A minibinder against a Bacillaceae HAD-superfamily hydrolase

The target, a HAD-superfamily hydrolase of subfamily IA, variant 3, has the sequence: MEVTIGSESYQAEGLLFDKDGTIIDFYSLWGQWGHDIIQDIYKKLNQDIYFHPHQMSQFIGLDIPGNTWDPKGPLAISGTNELMTILTLYLYQKQIPWNDAYTYVTDSFEKINANLNWSDFIKPIEGIQEFMKHAHQSGLKIAVVTSDSTSEANKHLDILGLKQYIDCVIGHDLVERGKPFHDMADLACCELGIDNQQALMFGDSNSDMQLVKNADMKAGIGVSAQKNSTHLEDANLIIQNYRNCYI

The starting binder, a helical protein of 71 residues, has the sequence: SEEQRDFLRRAEEIAEFLRSEEAKSPEGREEARRSIGELLRAGETDEQYAIIGALYKQLRQVVREAAAAEQ

The two are predicted to dock like this:
């Protein structure tokens, strides 16, 4: 089938998607999450120390006034423990003893996580719902391949109403090796009943584009909602959203 | 529920097949993979995905052993 992605066209039988930053808007999920944590820390400590929430957010690669993030920064790449350590270091530099700073940070992470309604944070990237619907109606096979668990990915896709279009979801728990190794793409294409060379991969990270090479897929489409896309240099094509994607 | 019991019965049948001599052939390994894929499409719960993951791990071990035997 011919799939049009902006000014390019590809012959494909399947579409593989990463989830975070590819289907789900990264900022609405992780940007807002990071903002809420920093605001909770600021609220608890403002009277006791002098600090600036926007400076604190920049330490994790988050620009709250601009609603942007550094795709090579800690928020985008690092795990929760690394984020806690970075924010703890910021408070330590403000003369809070390390153990106290760590407790303040971890308490705010726990509080924000406990009070989350994830459906408020999970927003689709523009055009993905119509693109997946049309792809499904045209007979293209659709898989999601994600570093999240299969269970969590399914929950997020249910919130967006996208599961009805998706033929399989492959989380990290179903393979021996995650991205950038070929394992996820091999399993997904096998479950879709297609050859790897019949599949397009959509992703927002360099590991997604390396997966394309390692699995010998048709092409890699980088998705970057921000104009800075230097982290996607290995992509065959880069798009900001799915508005100009059709079958 | 009946759906949960059916899932567990199918998972155990695949696990037993993966322990059999028939699973050592390329055809047997493909049959096992296809059967696990059917369970994957039927999965709904964390527990079911954990079972599916364990079946894929068991299949990977069968594949690894078959490759070693060919050397």
């Amino acid at each position: 089938m011919e799939v049009t992605i902006g000014s390019e066209s590809y012959q494909a039988e399947g579409l593989l998607f990463d989830k975070d930053g590819t289907i789900i808007d990264f900022y609405s999920l992780w940007g807002q999450w990071g903002h809420d944590i920093i605001q909770d820390i600021y609220k608890k400590l403002n009277q006791d120390i002098y600090f600036h929430p926007h400076q604190m957010s920049q330490f994790i690669g988050l620009d709250i006034p601009g609603n942007t993030w550094d795709p090579k920064g800690p928020l985008a790449i690092s795990g929760t423990n690394e984020l806690m350590t970075i924010l703890t270091l910021y408070l330590y530099q403000k003369q809070i003893p390390w153990n106290d700073a760590y407790t303040y940070v971890t308490d705010s992470f726990e509080k924000i996580n406990a009070n989350l309604n994830w459906s408020d944070f999970i927003k689709p990237i523009e055009g993905i719902q119509e693109f997946m619907k049309h792809a499904h109606q045209s007979g293209l096979k659709i898989a999601v391949v994600t570093s999240d668990s299969t269970s969590e990915a399914n929950k997020h896709l249910d919130i967006l109403g996208l599961k009805q279009y998706i033929d399989c979801v492959i989380g990290h728990d179903l393979v021996e090796r995650g991205k950038p190794f070929h394992d996820m793409a091999d399993l997904a294409c096998c479950e879709l009943g297609i050859d790897n060379q019949q599949a397009l991969m959509f992703g927002d990270s360099n590991s997604d584009m390396q997966l394309v090479k390692n699995a010998d897929m048709k092409a890699g489409i980088g998705v970057s909602a921000q104009k800075n896309s230097t982290h996607l240099e290995d992509a065959n094509l880069i798009i900001q959203n799915y508005r100009n994607c059709y079958i | 529920s009946e759906e949960q019991r059916d899932f567990l019965r199918r998972a155990e049948e695949i696990a037993e097949f993966l322990r059999s001599e028939e699973a050592k052939s390329p055809e047997g390994r493909e049959e096992a993979r296809r059967s696990i894929g059917e369970l994957l499409r039927a999965g709904e719960t964390d527990e079911q995905y954990a079972i599916i993951g364990a079946l894929y791990k068991q299949l990977r071990q069968v594949v690894r052993e078959a490759a070693a035997a060919e050397q």

The site on the target includes Thr150, Ser151, Asn154, Asp173, Leu174, Leu187, Cys190 and Glu191 in helices, Val169 and Ile170 in a strand, and Ser149, Val175 and Glu176 in loops. All structures and binding effects described here are computed, and only experiment could confirm them.

From the binder's second helix, Arg33 lies against the target's Cys190, Arg33 and Arg41 form salt bridges with Glu191, and Leu40 touches Leu174. From its third helix, Asp46 hydrogen-bonds to Ser151, while Tyr49 covers Thr150 and Ser151 and hydrogen-bonds to Asn154. Further along, the binder's Tyr56 rests on Leu174 and Leu187 and hydrogen-bonds to Glu191, and its Arg60 pairs with Glu176.

Round 1 tests R33Y/G53L/R60F, which ranks far worse than the start. No reliable binding arrangement emerges, so only the old contacts can guide an explanation. The binder gives up arginines that paired with the target's Glu191 and Glu176, and aromatic rings cannot replace their charge. Leucine also adds bulk where Gly53 just grazed the target's Asp173 and Leu174.

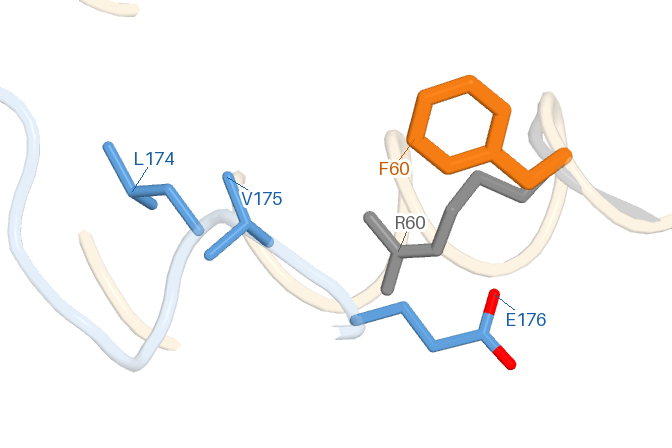
R60F, overlaid on the earlier design's pose, near the target's Leu174, Val175 and Glu176, with the old side chain gray, the new one orange and target residues blue. The close-ups each come from a single predicted structure, whose polar contacts are dashed; the discussion ignores those that don't recur across predictions.

In round 2, R33H/Y49N/G53I is strongly disfavored by the calculation, and its placement on the target is uncertain. Histidine is shorter than the binder's Arg33 and mostly neutral, making it a poor partner for the target's Glu191. Asparagine lacks the ring that Tyr49 laid over the target's Thr150 and Ser151, and isoleucine may crowd position 53.

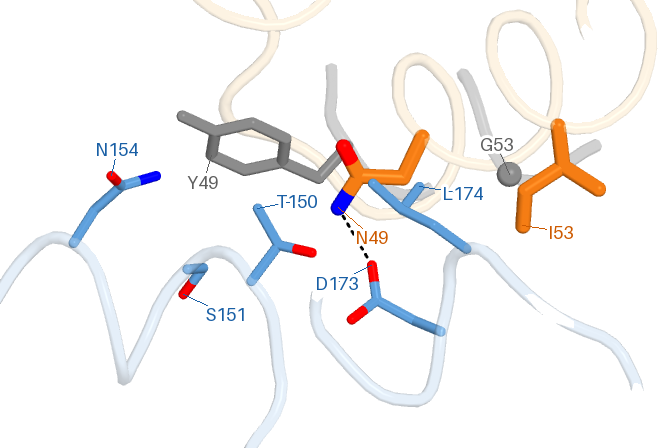
Y49N and G53I beside the target's Thr150, Ser151, Asn154, Asp173 and Leu174.

Round 3 brings K57R/R60Q/V62A, and predicted affinity rises. The binder's Arg57 lies against the target's Glu176, whereas Lys57 had no lasting contact. Gln60 loses the salt bridge to that glutamate and only brushes it, and position 62 stays off the interface. Elsewhere, the binder's Tyr49 gains contact with Leu174, its Arg41 lets go of Glu191, and its Asp46 comes near the like-charged Asp173. These mixed changes do not single out a cause. All three mutations are carried forward in the new running best.

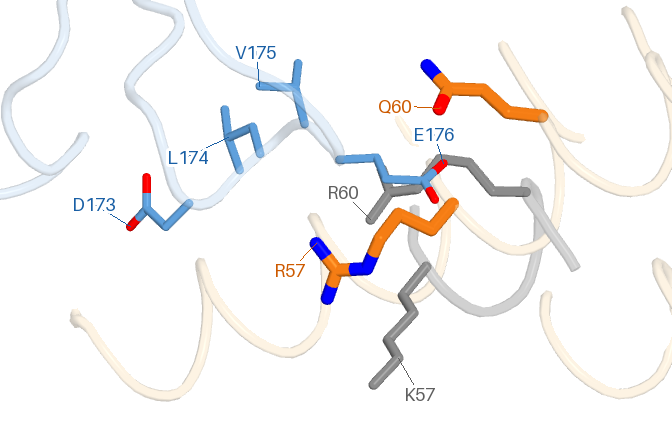
R60Q and K57R with the target's Asp173, Leu174, Val175 and Glu176.

The variant of round 4, R41E/Y49M/R57H, is expected to be a much weaker binder and cannot be placed with confidence. Methionine keeps some of the hydrophobic character of the binder's Tyr49 but has no hydroxyl for the target's Asn154. Histidine shortens the reach toward Glu176, and the binder's new Glu41 brings negative charge toward an already acidic site.

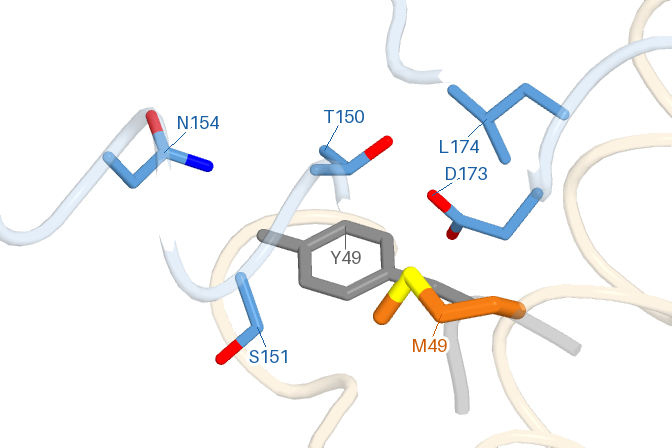
Y49M near the target's Thr150, Ser151, Asn154, Asp173 and Leu174.

With D46E/Y49V/I52V in round 5, predicted affinity falls sharply, again without a dependable model of the complex. Valine is probably too small to span the target surface that Tyr49 covered, from Thr150 to Leu174. Glutamate lengthens the binder's acidic side chain near the target's Asp173 and may disturb the hydrogen bond to Ser151. I52V trims a side chain that touched Leu174.

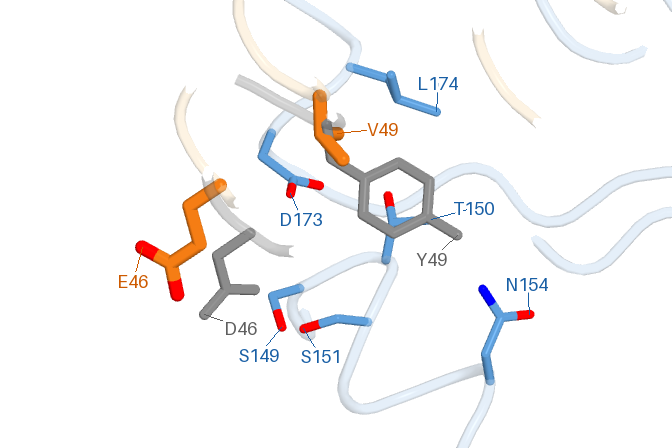
Y49V and D46E with the target's Ser149, Thr150, Ser151, Asn154, Asp173 and Leu174.

Round 6 introduces Y49Q/R57K/R64M, which is predicted to be very harmful and leaves the binding geometry unresolved. The binder's Arg64 had no regular partner, and lysine preserves the charge at position 57, so suspicion falls on Y49Q. Glutamine can form hydrogen bonds but offers no flat aromatic face to the target's Thr150, Ser151 and Leu174.

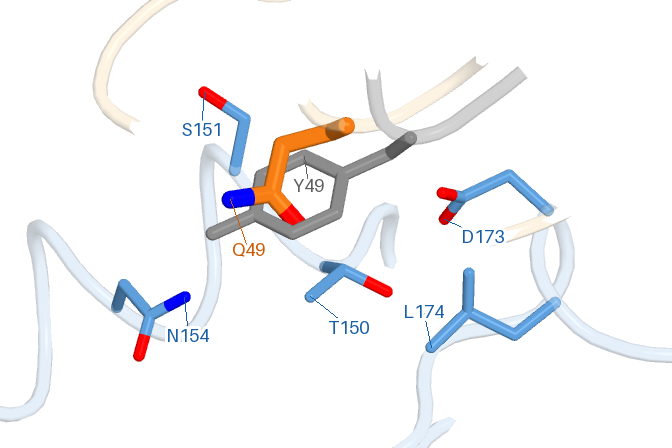
Y49Q alongside the target's Thr150, Ser151, Asn154, Asp173 and Leu174.

Round 7 tests E2D/I52V/L59W, and the variant is expected to be a stronger binder. In the third helix, Trp59 reaches the target's Cys190, where Leu59 made no consistent contact. A broad indole ring suits the fairly nonpolar cysteine and plausibly explains the gain, although it is not tested alone. The binder's Val52 still touches Leu174, and Asp2 in the first helix stays clear of the target. This variant becomes the running best, and its tolerance of I52V points to the other mutations as the trouble in round 5.

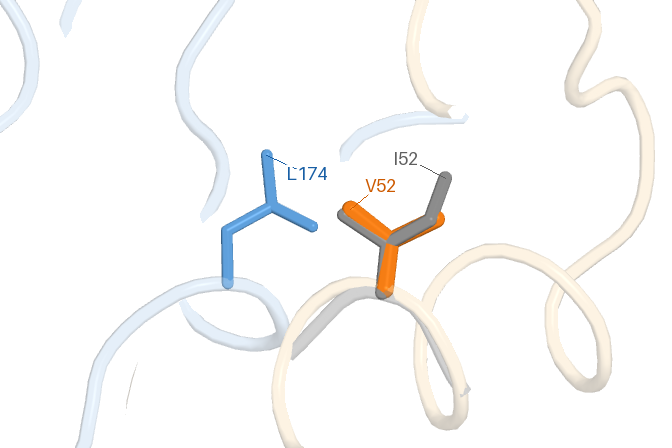
I52V next to the target's Leu174.

In round 8, R33I/G37F/Y56F ranks far worse, with no trustworthy fit to the target. All three binder positions face the target's Glu191. Isoleucine removes the salt bridge, Phe56 lacks the hydroxyl that donated a hydrogen bond, and Phe37 puts a ring where glycine only skimmed the surface. A carboxylate surrounded by nonpolar groups would be poorly accommodated.

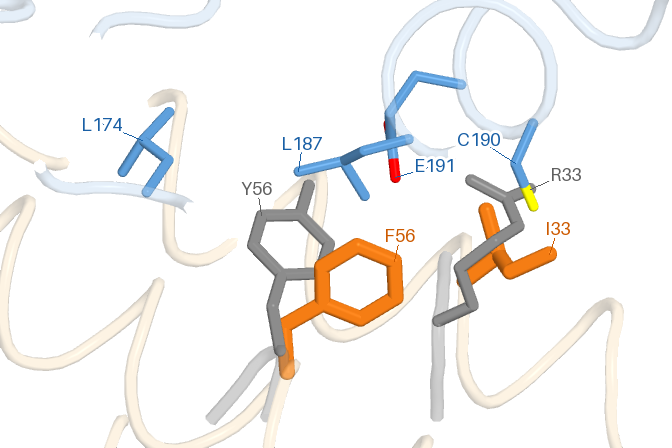
Y56F and R33I, overlaid on the earlier design's pose, with the target's Leu174, Leu187, Cys190 and Glu191.

The calculation strongly disfavors Y49N/R57K/V63N in round 9. The binder's Asn49 still touches the target's Thr150 but loses Ser151, Leu174 and the hydrogen bond to Asn154. Its Lys57 maintains contact with Glu176, and position 63 is off the interface before and after. The lost reach and surface of the tyrosine are the likeliest cause.

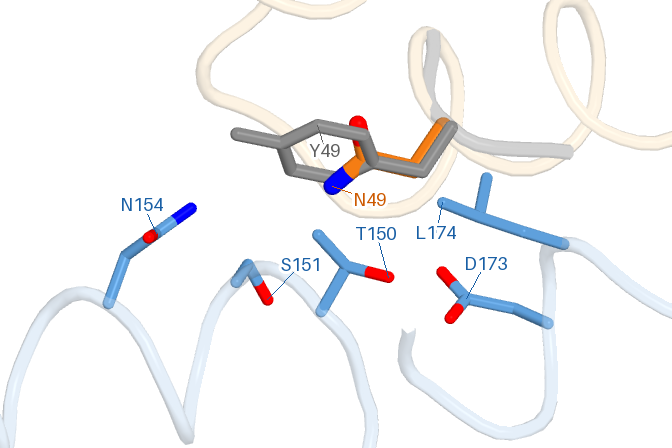
Y49N with the target's Thr150, Ser151, Asn154, Asp173 and Leu174.

Round 10 makes R33V/L40K/D46A, and predicted affinity falls. The binder's Lys40 leaves the target's Leu174 to form a salt bridge with Glu191 and a hydrogen bond to the backbone of Val169. Val33 touches Glu191 without pairing with it and no longer reaches Cys190, while Ala46 escapes Asp173 but forfeits the bond to Ser151. The binder's Tyr49 slips off Leu174 as its Tyr56 shifts toward that leucine. The new polar contacts apparently do not repay the losses.

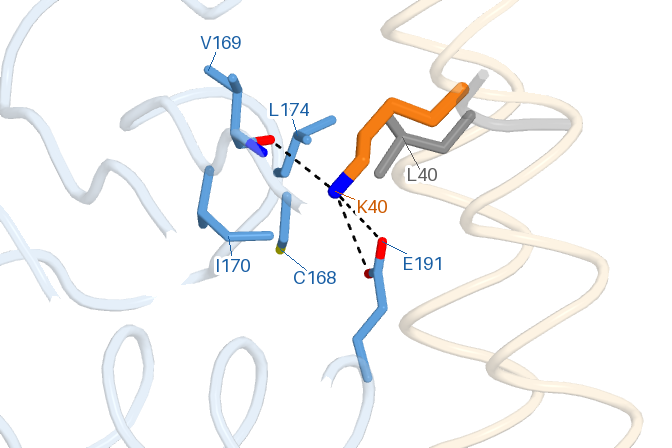
L40K near the target's Cys168, Val169, Ile170, Leu174 and Glu191.

R33M/G53R/R57F, in round 11, is predicted to be harmful. The binder's Met33 lies against the target's Cys190 and Glu191 but cannot form a salt bridge, and its Phe57 meets Glu176 without a complementary charge. Arg53 contacts the target's Leu174 and hydrogen-bonds to the backbone of Val175, while Arg41 bonds to the backbone of Asp167. The binder's Tyr49 again loses Leu174. Filling the space beside the target's glutamates may be worth less than matching their charge.

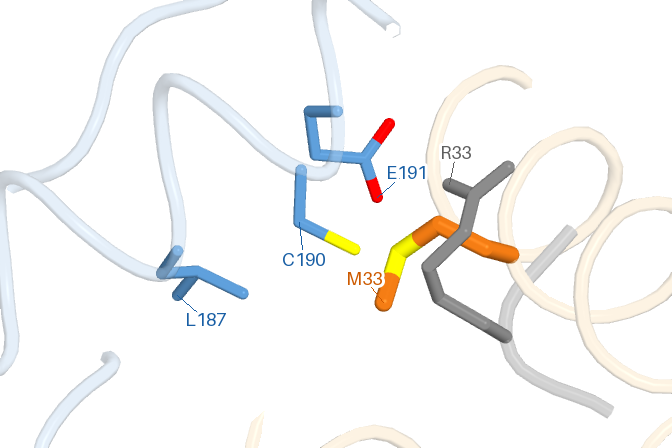
R33M beside the target's Leu187, Cys190 and Glu191.

Round 12 tries R57K/Q60R/A68E, which ranks about level with the running best and is not kept. The binder's Lys57 stays against the target's Glu176, Arg60 restores its salt bridge there, and Glu68 finds no partner. Reversing two mutations from round 3 thus costs nothing evident, which suggests that this glutamate accepts several arrangements of positive charge and leaves the earlier gain unexplained.

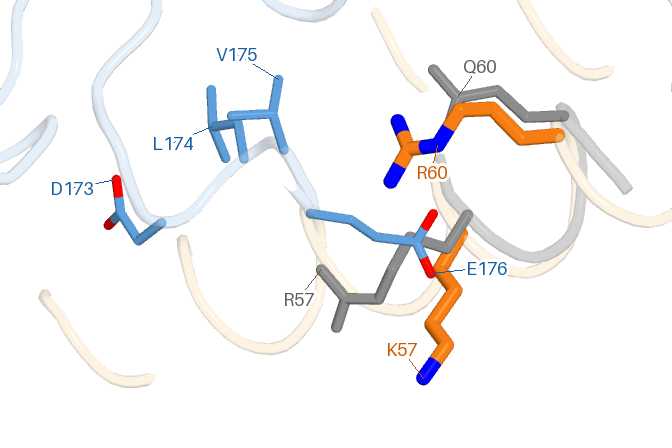
R57K and Q60R with the target's Asp173, Leu174, Val175 and Glu176.

Under R33Y/D46F/Y56F in round 13, predicted affinity falls steeply and no convincing complex forms. As in round 8, the binder loses both the charge and the hydroxyl that served the target's Glu191. Phenylalanine at binder position 46 also replaces the hydrogen-bond partner of Ser151 with a bulky nonpolar ring.

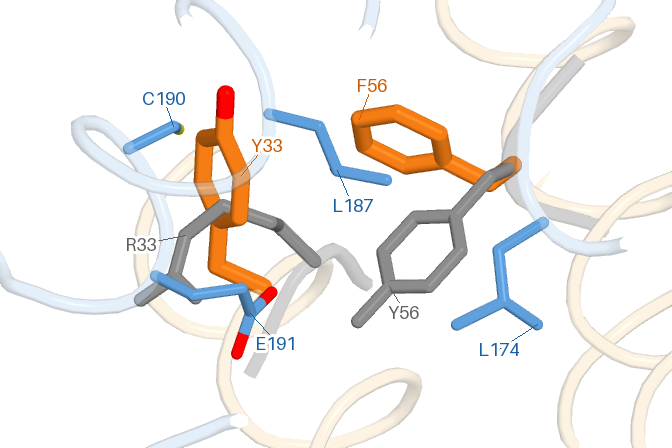
Y56F and R33Y, overlaid on the earlier design's pose, near the target's Leu174, Leu187, Cys190 and Glu191.

In round 14, Y49W/A50N/R57F is expected to be a far weaker binder, and its orientation is uncertain. Tryptophan is aromatic, but its larger ring and differently placed donor may not reproduce the fit of Tyr49 to the target's Thr150, Ser151 and Asn154. The binder also loses its positive charge beside Glu176, and Asn50 favors a helix less than the noncontacting alanine it replaces.

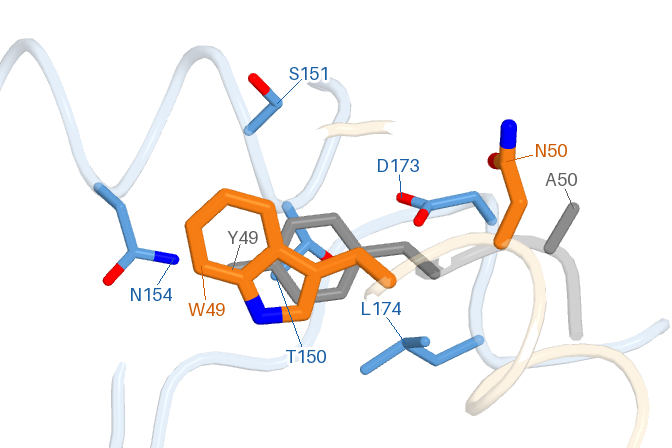
Y49W and A50N with the target's Thr150, Ser151, Asn154, Asp173 and Leu174.

Round 15 tests G53A/R57K/Q61E, which is predicted to be harmless but brings no gain, so the running best stands. The binder's Ala53 sets its methyl group against the target's Leu174, Lys57 forms a salt bridge with Glu176, and Glu61 stays out of contact. There is evidently room for a small side chain at position 53.

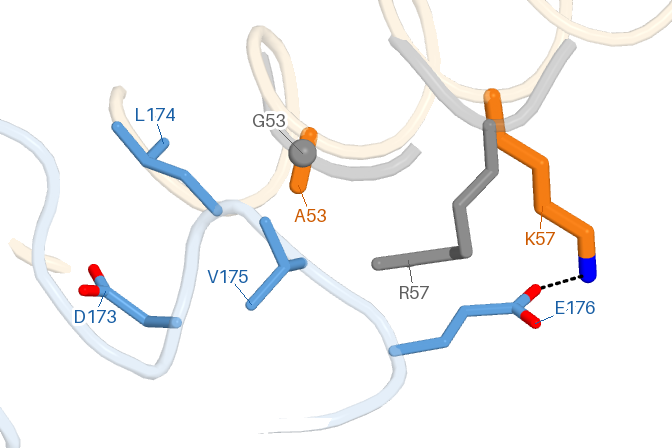
R57K and G53A beside the target's Asp173, Leu174, Val175 and Glu176.

The best design overall is that of round 7, carrying E2D/I52V/K57R/L59W/R60Q/V62A. It ranks far better than the start and has a confidently predicted interface. Its sequence is: SDEQRDFLRRAEEIAEFLRSEEAKSPEGREEARRSIGELLRAGETDEQYAIVGALYRQWQQAVREAAAAEQ

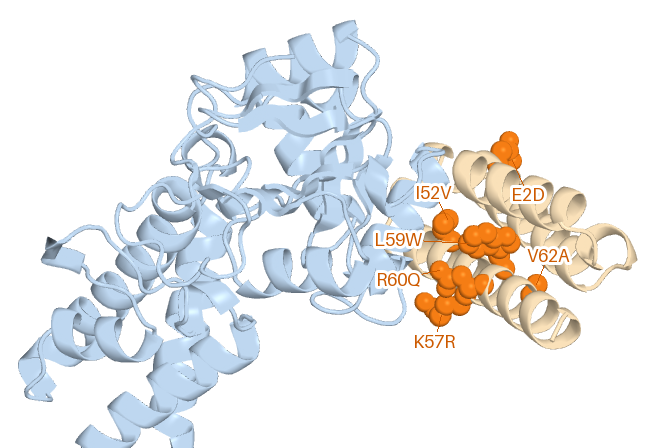
The whole final complex, with the target pale blue, the binder pale orange and side chains that differ from the start as orange spheres.

For this target, the predictions favor tyrosine at binder position 49, covering Thr150, Ser151 and Leu174 while bonding to Asn154. Every variant that replaces it ranks far worse. They also favor the binder's Arg33 and Tyr56 as charged and hydrogen-bonding partners for Glu191, and its Asp46 for Ser151 despite the nearby Asp173. Nonpolar side chains suit the rest, with the binder's Leu40 and Val52 on Leu174, the Tyr56 ring on Leu187 and Trp59 on Cys190. Facing the target's Glu176, either arginine or lysine serves at position 57.

The calculation disfavors variants with anything larger than alanine at position 53, and those that strip polar partners from the target's glutamates, even when new contacts appear elsewhere. Because the mutations always come in groups, each of these preferences is an inference, best supported for Tyr49 and Arg33.